# An antibody Fv at a phenylalanine site on a DUF2147 protein

A phenylalanine sits on a strand just beyond a short loop in the target, a DUF2147 domain-containing protein from Pseudomonadota. An antibody Fv modelled against this site was mutated in steps, with each candidate built on the running best. All structures and binding outcomes described here were computed, and none was measured.

Target sequence: MSFKRTAPIIVAALALPATAQAAHPIAGRWATIEGKAIVAIAPCGKAMCGRIERIVKPTPGRPQNDYKNPDPALRSRPLVGLPLLSGFEDAGSQWKGKIYDPESGKSYASKVSRNEDGTLKVQGCISIFCKTQIWTPVR

Starting Fv: VH: QVQLVESGGGVVQPGRSLRLSCAASGFTFSEYIMHWVRQAPGKGLEWVAVINTDDSEKYYADSVKGRFTISRDNSKNTLYLQMNSLRAEDTAVYYCARQVYSEKEIIATLDIWGQGTMVTVSS VL: DIQMTQSPSTLSASVGDRVTITCRASQSISDYLAWYQQKPGKAPKLLIYKASTLQSGVPLRFSGSGSGTEFTLTISSLQPDDFATYYCQQWFDWLTFGQGTKVEIK

Predicted structure:
């Protein structure tokens, strides 16, 4: 007495996640907290990048270059045009990349997303621990 | 006077649920990232979960992921931990804790703790 | 996962002794390390963060040092109030505690 069972061949297609969808666009001009600077976010190859477009409220006595950068060769870079956001890729509900803070000379993992009210949520993180800024659109 | 007070602990059977509360006073609760940390009897500290200043981001230790839910009500200055599908290894004192605020740095250390509430999961 | 290993597990000391407790990380964590003190039946108390920065209100006999993978907590002259269990904690990658070091009266 023997039972012969043929298992169906299951072709496992790699389906897109059911919750995956493109993150909202982040390109544009954005005022940072308290309107201190304008950052322009635009495509850079396959990613999104952001640079300081203009310093609106310069800090008195602060050099207008990247003077706290850990690389001495980069310290003379002007703040205007300075890369702040780099390598941002669409991660479904948000964009993920790196953010550079010229006030500390440090870079952080970063998440950026568009709020429903049209503002931009910008986070700098160590692991899962993040600080958040809200940037406002500029015309 | 800065204070955190946990409540809602008790003795429950495996597979049951409990909800812990943590009442905050003496500081602006909505400005602080909040954590749960537990300690099994005679054992060390185990981080459980964190919630950002709103409900936007929540993270869990692997040991509780999918069973526990951290939440907060900023209008009531209260932190919550919903604990489902409880197991014997969840038996511990549960502390709520406040993450240090720093304007310029990310410092995930815990400067204010409650006195804890005991959760015992046994037949 | 970053494992935090403390040594010794238990330490017997007398009032006035210099006490050193070590915490070792399984990988570099920069200076993202804190120390806590816990007395029986009480919540932990933050002593030191960023490896060496003393929390407000903590006695000056406590100090911390180290970076990368090896860190120390030192009590320069042990007092009766210092008999407790001490934990290190990292936040470089998620958040983990060491297993604790109990400081007992000799």
């Amino acid at each position: 007495m023997s039972f012969k069972r043929t298992a169906p061949i299951i072709v496992a297609a790699l389906a897109l996640p059911a919750t995956a969808q493109a993150a909202h666009p982040i390109a544009g001009r954005w005022a940072t907290i308290e309107g201190k600077a304008i950052v322009a976010i635009a495509p850079c190859g396959k990613a999104m990048c952001g640079r300081i477009e203009r310093i609106v409220k310069p800090t008195p006595g602060r050099p207008q270059n990247d003077y706290k950068n850990p690389d001495p060769a980069l310290r003379s870079r002007p703040l205007v045009g300075l890369p702040l956001l780099s390598g941002f890729e669409d991660a479904g509900s948000q964009w993920k990349g790196k953010i550079y803070d010229p006030e500390s000379g440090k870079s952080y993992a970063s998440k950026v997303s568009r709020n429903e009210d049209g503002t931009l949520k910008v986070q700098g993180c160590i692991s899962i621990f993040c600080k958040t800024q809200i940037w406002t659109p500029v015309r | 006077q800065v204070q955190l007070v946990e409540s809602g602990g008790g003795v429950v059977q495996p597979g049951r649920s409990l909800r812990l509360s943590c009442a905050a006073s003496g500081f602006t609760f909505s400005e602080y990232i909040m954590h749960w940390v537990r300690q099994a009897p005679g054992k060390g500290l185990e981080w459980v979960a964190v919630i950002n200043t709103d409900d936007s981001e929540k993270y869990y230790a692997d040991s509780v992921k999918g069973r526990f839910t951290i939440s907060r009500d900023n209008s009531k200055n209260t932190l919550y931990l919903q604990m489902n599908s409880l197991r014997a290894e969840d038996t511990a004192v549960y502390y709520c804790a406040r993450q240090v605020y720093s304007e310029k740095e990310i410092i995930a250390t815990l400067d204010i703790w409650g006195q804890g509430t005991m959760v015992t999961v046994s037949s | 996962d970053i494992q935090m290993t403390q040594s010794p597990s238990t330490l017997s000391a007398s009032v006035g002794d210099r006490v050193t407790i070590t915490c070792r990380a399984s990988q570099s964590i920069s200076d993202y390390l804190a120390w806590y003190q816990q007395k029986p039946g009480k919540a932990p108390k933050l002593l030191i963060y960023k490896a060496s920065t003393l929390q407000s209100g903590v006695p000056l006999r406590f100090s911390g040092s180290g970076s990368g993978t090896e860190f120390t907590l030192t009590i320069s002259s042990l007092q009766p109030d210092d008999f407790a269990t001490y934990y290190c904690q990292q936040w470089f990658d998620w958040l983990t505690f060491g297993q604790g070091t109990k400081v007992e009266i000799k």

HC and LC mark the antibody's heavy and light chains. Numbering is sequential along each chain and follows no antibody scheme.

In the starting model, HC Ile106, HC Ala108, LC Trp91 and LC Leu95 surrounded target Phe129. Next door, HC Trp47, HC Tyr59 and LC Trp94 lay against target Ile128 in the loop.

## The pocket around target Phe129

In our computational screen, HC Glu57Gln/LC Leu95Trp was predicted to weaken binding greatly. HC Glu57 in CDR-H2 had formed a salt bridge with target Lys111, and LC Leu95 in CDR-L3 had rested against target Phe129. The candidate could not be placed reliably, so its contacts were unknown. Losing the charge or crowding the phenylalanine with tryptophan could each have been responsible.

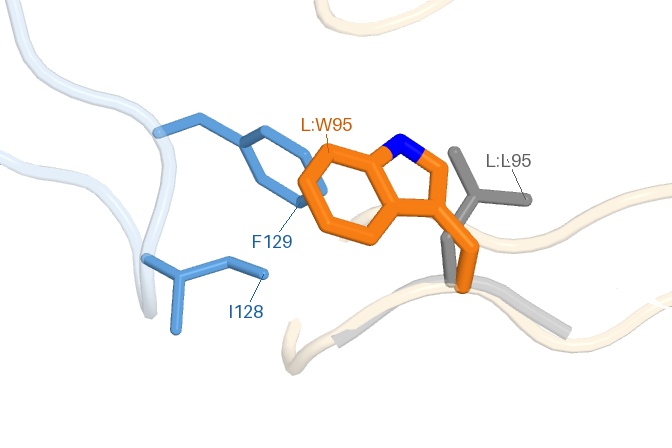
LC Leu95Trp is overlaid on the earlier pose near target Ile128 and Phe129, with the old side chain gray, the new one orange and target residues blue. In every panel, a dashed line is a polar contact in that particular model; the text follows the consensus of the predictions, so the two can differ.

HC Ala108Phe/LC Asp93Gly made the Fv a far worse predicted binder. HC Ala108 in CDR-H3 had touched target Phe129, while LC Asp93 in CDR-L3 had only grazed target Ser127. Again, no dependable pose emerged. An alanine already in contact may leave no room for a ring, although glycine could also have loosened CDR-L3.

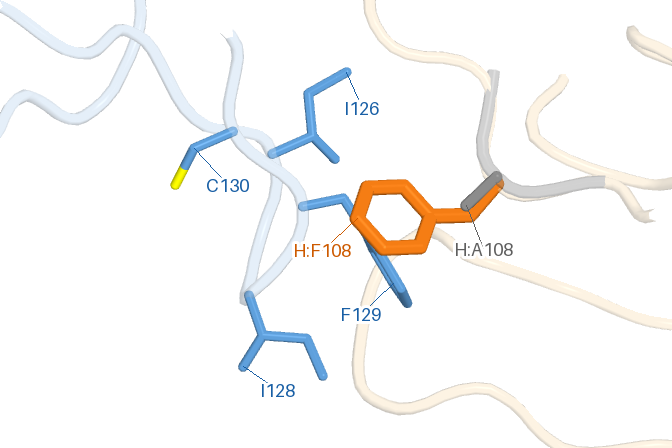
HC Ala108Phe is overlaid on the earlier pose beside target Ile126, Ile128, Phe129 and Cys130.

With LC Asp93Ser/LC Leu95Gly, the Fv was expected to grip the target far worse. Its pose was too uncertain to show contacts. Serine replaced a side chain at the fringe of target Ser127, whereas glycine removed one that had met target Phe129, plausibly opening a gap in the pocket. The starting design remained the running best.

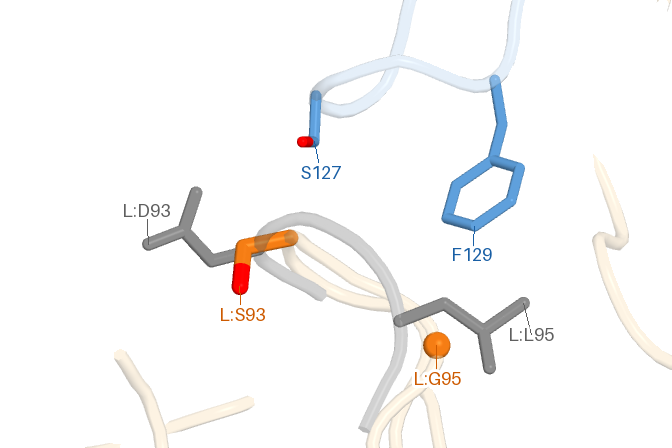
LC Asp93Ser/LC Leu95Gly is shown with target Ser127 and Phe129.

## The target loop and its flanking strands

HC Asn52Tyr/LC Trp94Tyr was predicted to strengthen binding. HC Asn52 in CDR-H2 had scarcely reached target Gln123, but the longer tyrosine hydrogen-bonded to the backbone of target Ile128 and Cys130. In CDR-L3, LC Tyr94 kept the tryptophan's backbone hydrogen bond to target Ser127 and its contact with target Ile128. Elsewhere, HC Glu103 lost a backbone hydrogen bond to target Lys131. The new bonds may have helped, but neither mutation was tested alone. Both were carried forward in the new running best.

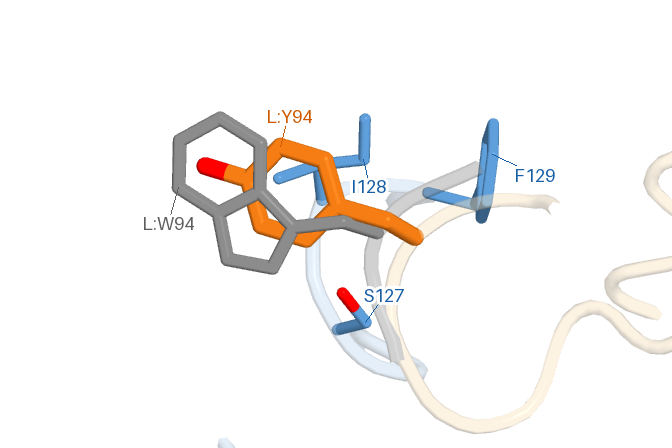
LC Trp94Tyr is shown with target Ser127, Ile128 and Phe129.

HC Ile106Val/LC Asp93Thr made the modelled Fv bind far worse. From CDR-H3, HC Ile106 had spanned target Tyr108, Cys125, Ile126, Phe129 and Lys131. Valine, one carbon smaller, picked up target Cys130 but lost Tyr108 and Cys125. LC Thr93 stayed at the margin of target Ser127. HC Glu103 regained its bond to target Lys131 but also approached the like charge of target Glu34. Reduced hydrophobic coverage and charge repulsion were both plausible costs.

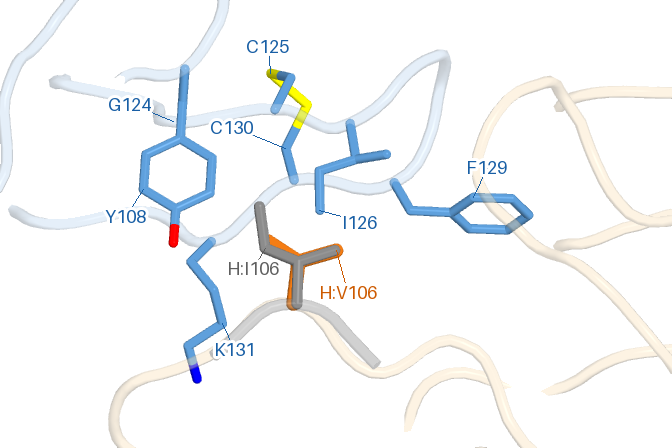
HC Ile106Val is shown with target Tyr108, Cys125, Ile126, Phe129, Cys130 and Lys131.

With HC Tyr59Phe/HC Glu105Arg, the predicted grip was weaker. HC Phe59 in CDR-H2 still lay against target Ile128, and HC Arg105 in CDR-H3 brushed target Lys131 as the glutamate had. The contacts did not explain the decline, though the missing hydroxyl or a positive charge near lysine might have mattered.

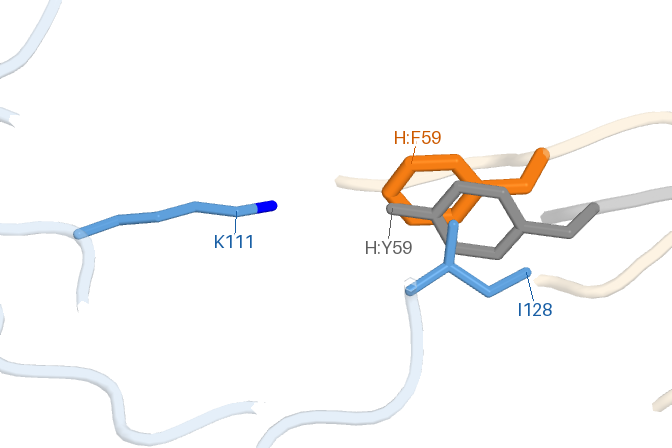
HC Tyr59Phe is shown with target Lys111 and Ile128.

## The rim and lining of the pocket

In the screen, HC Ile33Leu/LC Phe92Val was predicted to improve binding. HC Ile33 in CDR-H1 had made no lasting contact, whereas leucine just reached target Phe129. LC Val92 in CDR-L3 skimmed target Ile126 and Ser127, like the phenylalanine before it. The clearer change was indirect: HC His35 and HC Gln99 now settled against target Phe129. This suggested that mutations at the rim had adjusted the fit of the pocket. The pair was kept, and this candidate became the running best.

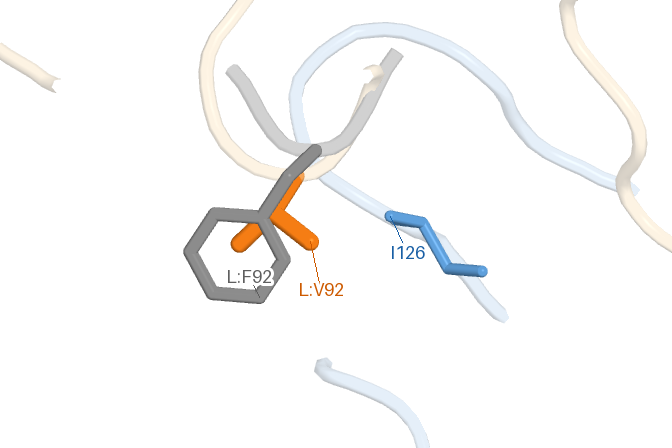
LC Phe92Val is shown with target Ile126.

HC Ser102Asp/LC Leu95Ile left the Fv binding about the same in the predictions. HC Asp102 in CDR-H3 preserved serine's backbone hydrogen bond to target Lys131 without adding a salt bridge. LC Ile95 still met target Phe129, as suits a hydrophobic side chain of leucine's size. Neither mutation was carried forward.

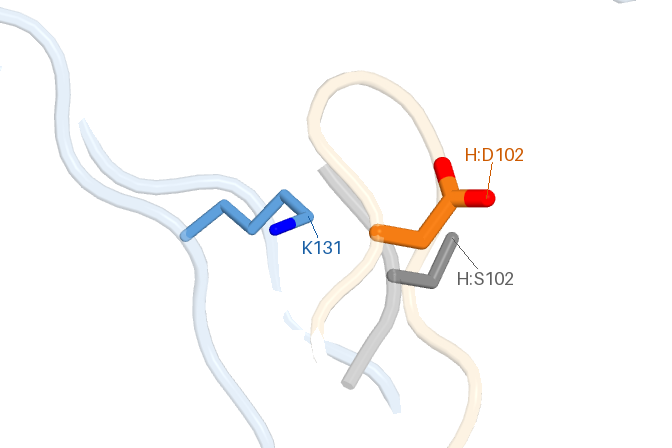
HC Ser102Asp is shown with target Lys131.

With HC His35Phe/HC Gln99Trp, the Fv was computed to hold the target far less well. In CDR-H1, HC Phe35 retained histidine's contact with target Phe129. In CDR-H3, HC Trp99 lost glutamine's contact with that ring and found no stable replacement. The pocket lining may have been too tight for the larger side chains, or may have needed its polar groups.

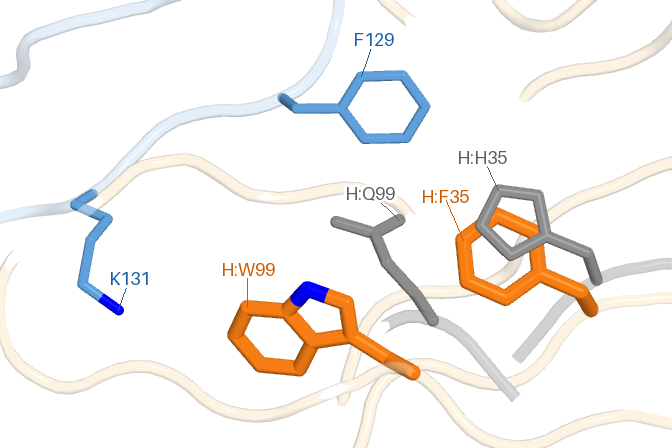
HC His35Phe/HC Gln99Trp is shown with target Phe129 and Lys131.

## Around target Ser127 and Ile128

HC Val100Leu/LC Asp93Asn was predicted to leave binding essentially unchanged. Neither valine nor leucine at HC position 100 in CDR-H3 engaged the target steadily, and LC Asn93 grazed target Ser127 just as aspartate had. These conservative, peripheral mutations apparently had little to act on, and they were not kept.

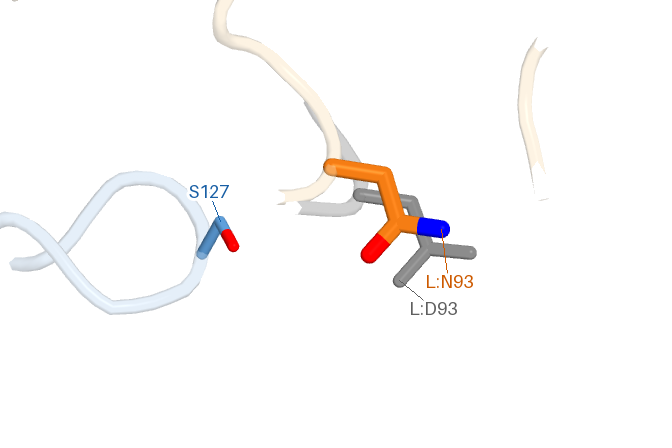
LC Asp93Asn is shown with target Ser127.

LC Asp93Ser/LC Tyr94Ala made the Fv neither a better nor a worse predicted binder, so the running best stood. LC Ser93 remained in faint contact with target Ser127. LC Ala94 gave up the ring's contact with target Ile128 but kept the backbone hydrogen bond to target Ser127, suggesting that the ring was dispensable. Tolerance of LC Asp93Ser here also pointed to LC Leu95Gly as the likelier problem in their earlier pairing.

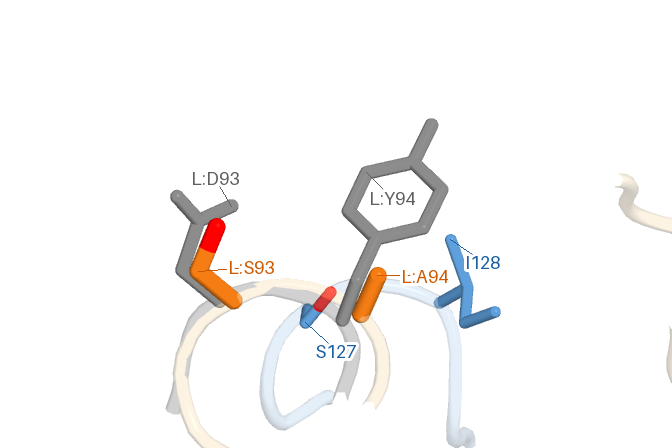
LC Asp93Ser/LC Tyr94Ala is shown with target Ser127 and Ile128.

With HC Tyr52Ile/HC Tyr59Met, the modelled Fv gripped the target less well. HC Ile52 exchanged tyrosine's hydrogen bonds for nonpolar contact with target Ile128, and HC Met59 reached target Phe129 as well as Ile128. The effects spread: HC Leu33 closed on target Phe129, HC Val50 met target Ile128, and HC Glu57 formed a salt bridge with target Lys111. Meanwhile, framework residue HC Trp47 lost target Ile128, and LC Tyr94 lost both target Ser127 and Ile128. The new contacts apparently did not make up for the disturbed hold on the loop.

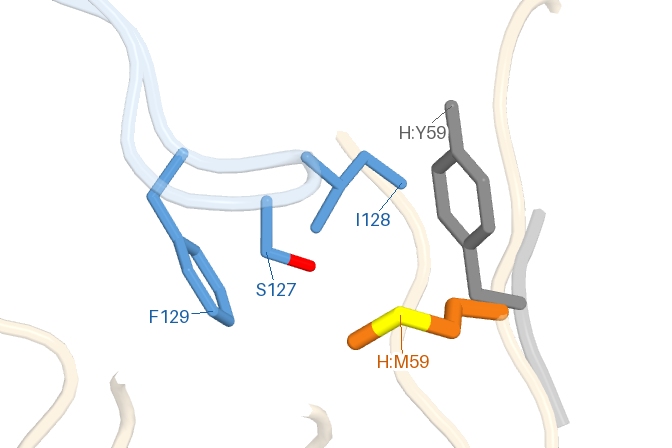
HC Tyr59Met is shown with target Ser127, Ile128 and Phe129, with the earlier binder overlaid on the new pose.

## Along the strand from target Phe129 to Lys131

In the screen, HC Val100Leu/HC Ser102Asp was predicted to have little effect on binding. HC Leu100 again found no steady partner, and HC Asp102 kept the backbone hydrogen bond to target Lys131. Each mutation had been tolerated in another pairing, and combining them did not displace the running best.

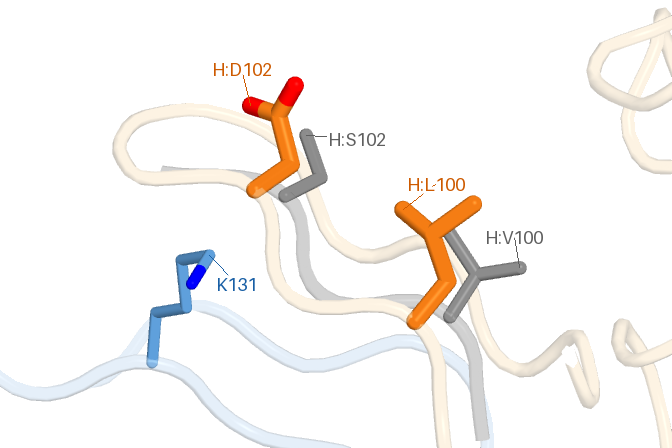
HC Val100Leu/HC Ser102Asp is shown with target Lys131.

HC Ser102Asp/HC Lys104Asp made no appreciable difference to computed binding and was not retained. The backbone bond from HC position 102 to target Lys131 persisted. In the same CDR, HC Asp104 lightly touched that target lysine, whereas HC Lys104 had lacked a stable contact. Neither aspartate formed a salt bridge, a reminder that nearby opposite charges do not always pair.

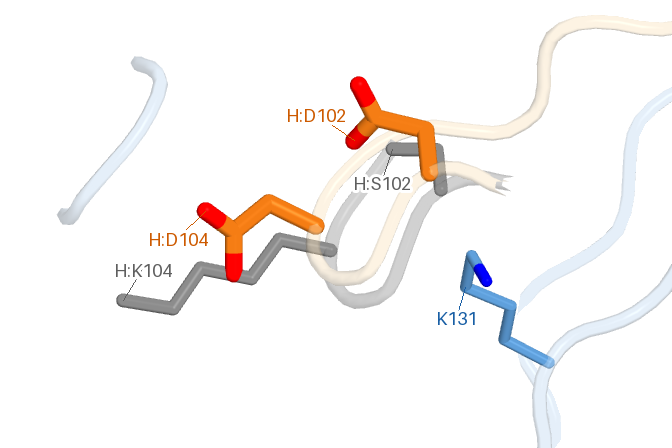
HC Ser102Asp/HC Lys104Asp is shown with target Lys131.

With HC Tyr52Ile/LC Leu95Ile, the expected grip was about the same, and the running best stayed in place. LC Ile95 maintained contact with target Phe129. HC Ile52 lost the hydrogen bonds to target Ile128 and Cys130 and made no steady contact, while HC Trp47 parted from target Ile128. The contacts did not explain why these losses cost so little. The result suggested that the HC Tyr52 bonds were not essential, and that HC Tyr59Met had contributed to the earlier decline.

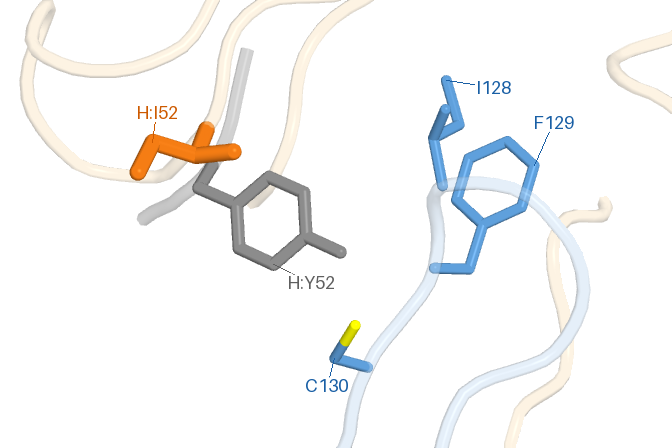
HC Tyr52Ile is shown with target Ile128, Phe129 and Cys130.

HC Ala108Trp/LC Trp91Val was predicted to weaken binding sharply. HC Trp108 still contacted target Phe129, and HC Leu33 came to rest on that ring too. In CDR-L3, however, LC Val91 lost tryptophan's contact with target Phe129 and only skimmed target Ile126 and Ser127. Added bulk on the HC side apparently could not replace the aromatic wall on the LC side, and it may have caused crowding of its own.

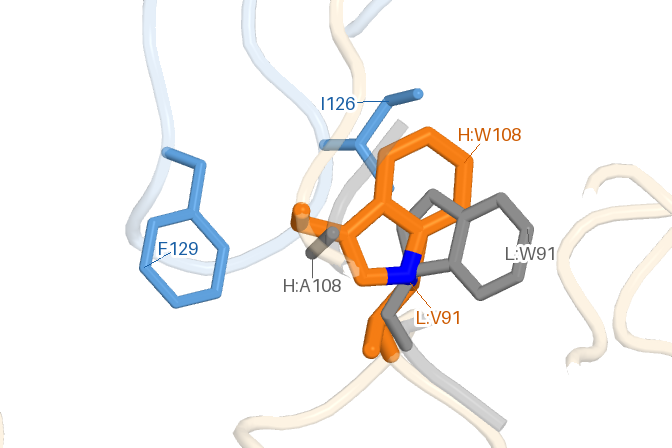
HC Ala108Trp/LC Trp91Val is shown with target Ile126 and Phe129.

## The whole interface

The best design overall carried HC Ile33Leu/HC Asn52Tyr/LC Phe92Val/LC Trp94Tyr and was predicted to bind better than the start. Its interface, modelled with moderate confidence, also included HC Val50 against target Phe129 and a salt bridge from LC Asp31 to target Lys106.

Final Fv: VH: QVQLVESGGGVVQPGRSLRLSCAASGFTFSEYLMHWVRQAPGKGLEWVAVIYTDDSEKYYADSVKGRFTISRDNSKNTLYLQMNSLRAEDTAVYYCARQVYSEKEIIATLDIWGQGTMVTVSS VL: DIQMTQSPSTLSASVGDRVTITCRASQSISDYLAWYQQKPGKAPKLLIYKASTLQSGVPLRFSGSGSGTEFTLTISSLQPDDFATYYCQQWVDYLTFGQGTKVEIK

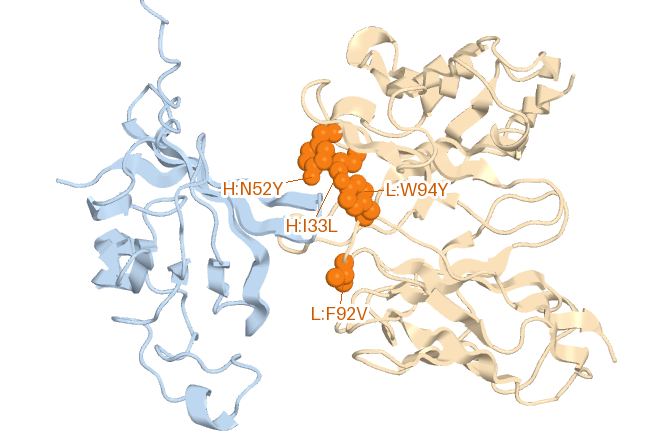
The final complex is shown with the target pale blue, the binder pale orange and side chains that differ from the start as orange spheres.

The predictions favored a closely fitted pocket for target Phe129: a small HC Ala108, an aromatic LC Trp91, leucine or isoleucine at LC position 95, and HC His35 and HC Gln99 in the lining. They also favored HC Ile106 reaching across the target strands and HC Tyr59 beside target Ile128. Because mutations came in pairs, these preferences at single positions remain inferences.

Predicted gains came from HC Tyr52 together with LC Tyr94, and from HC Leu33 together with LC Val92. LC position 94 and HC position 102 accepted other side chains while keeping their backbone hydrogen bonds, and extra negative charge near target Lys131 brought no predicted benefit. Above all, the predictions argued against putting larger aromatics into the pocket or trimming the hydrophobic side chains that formed its walls.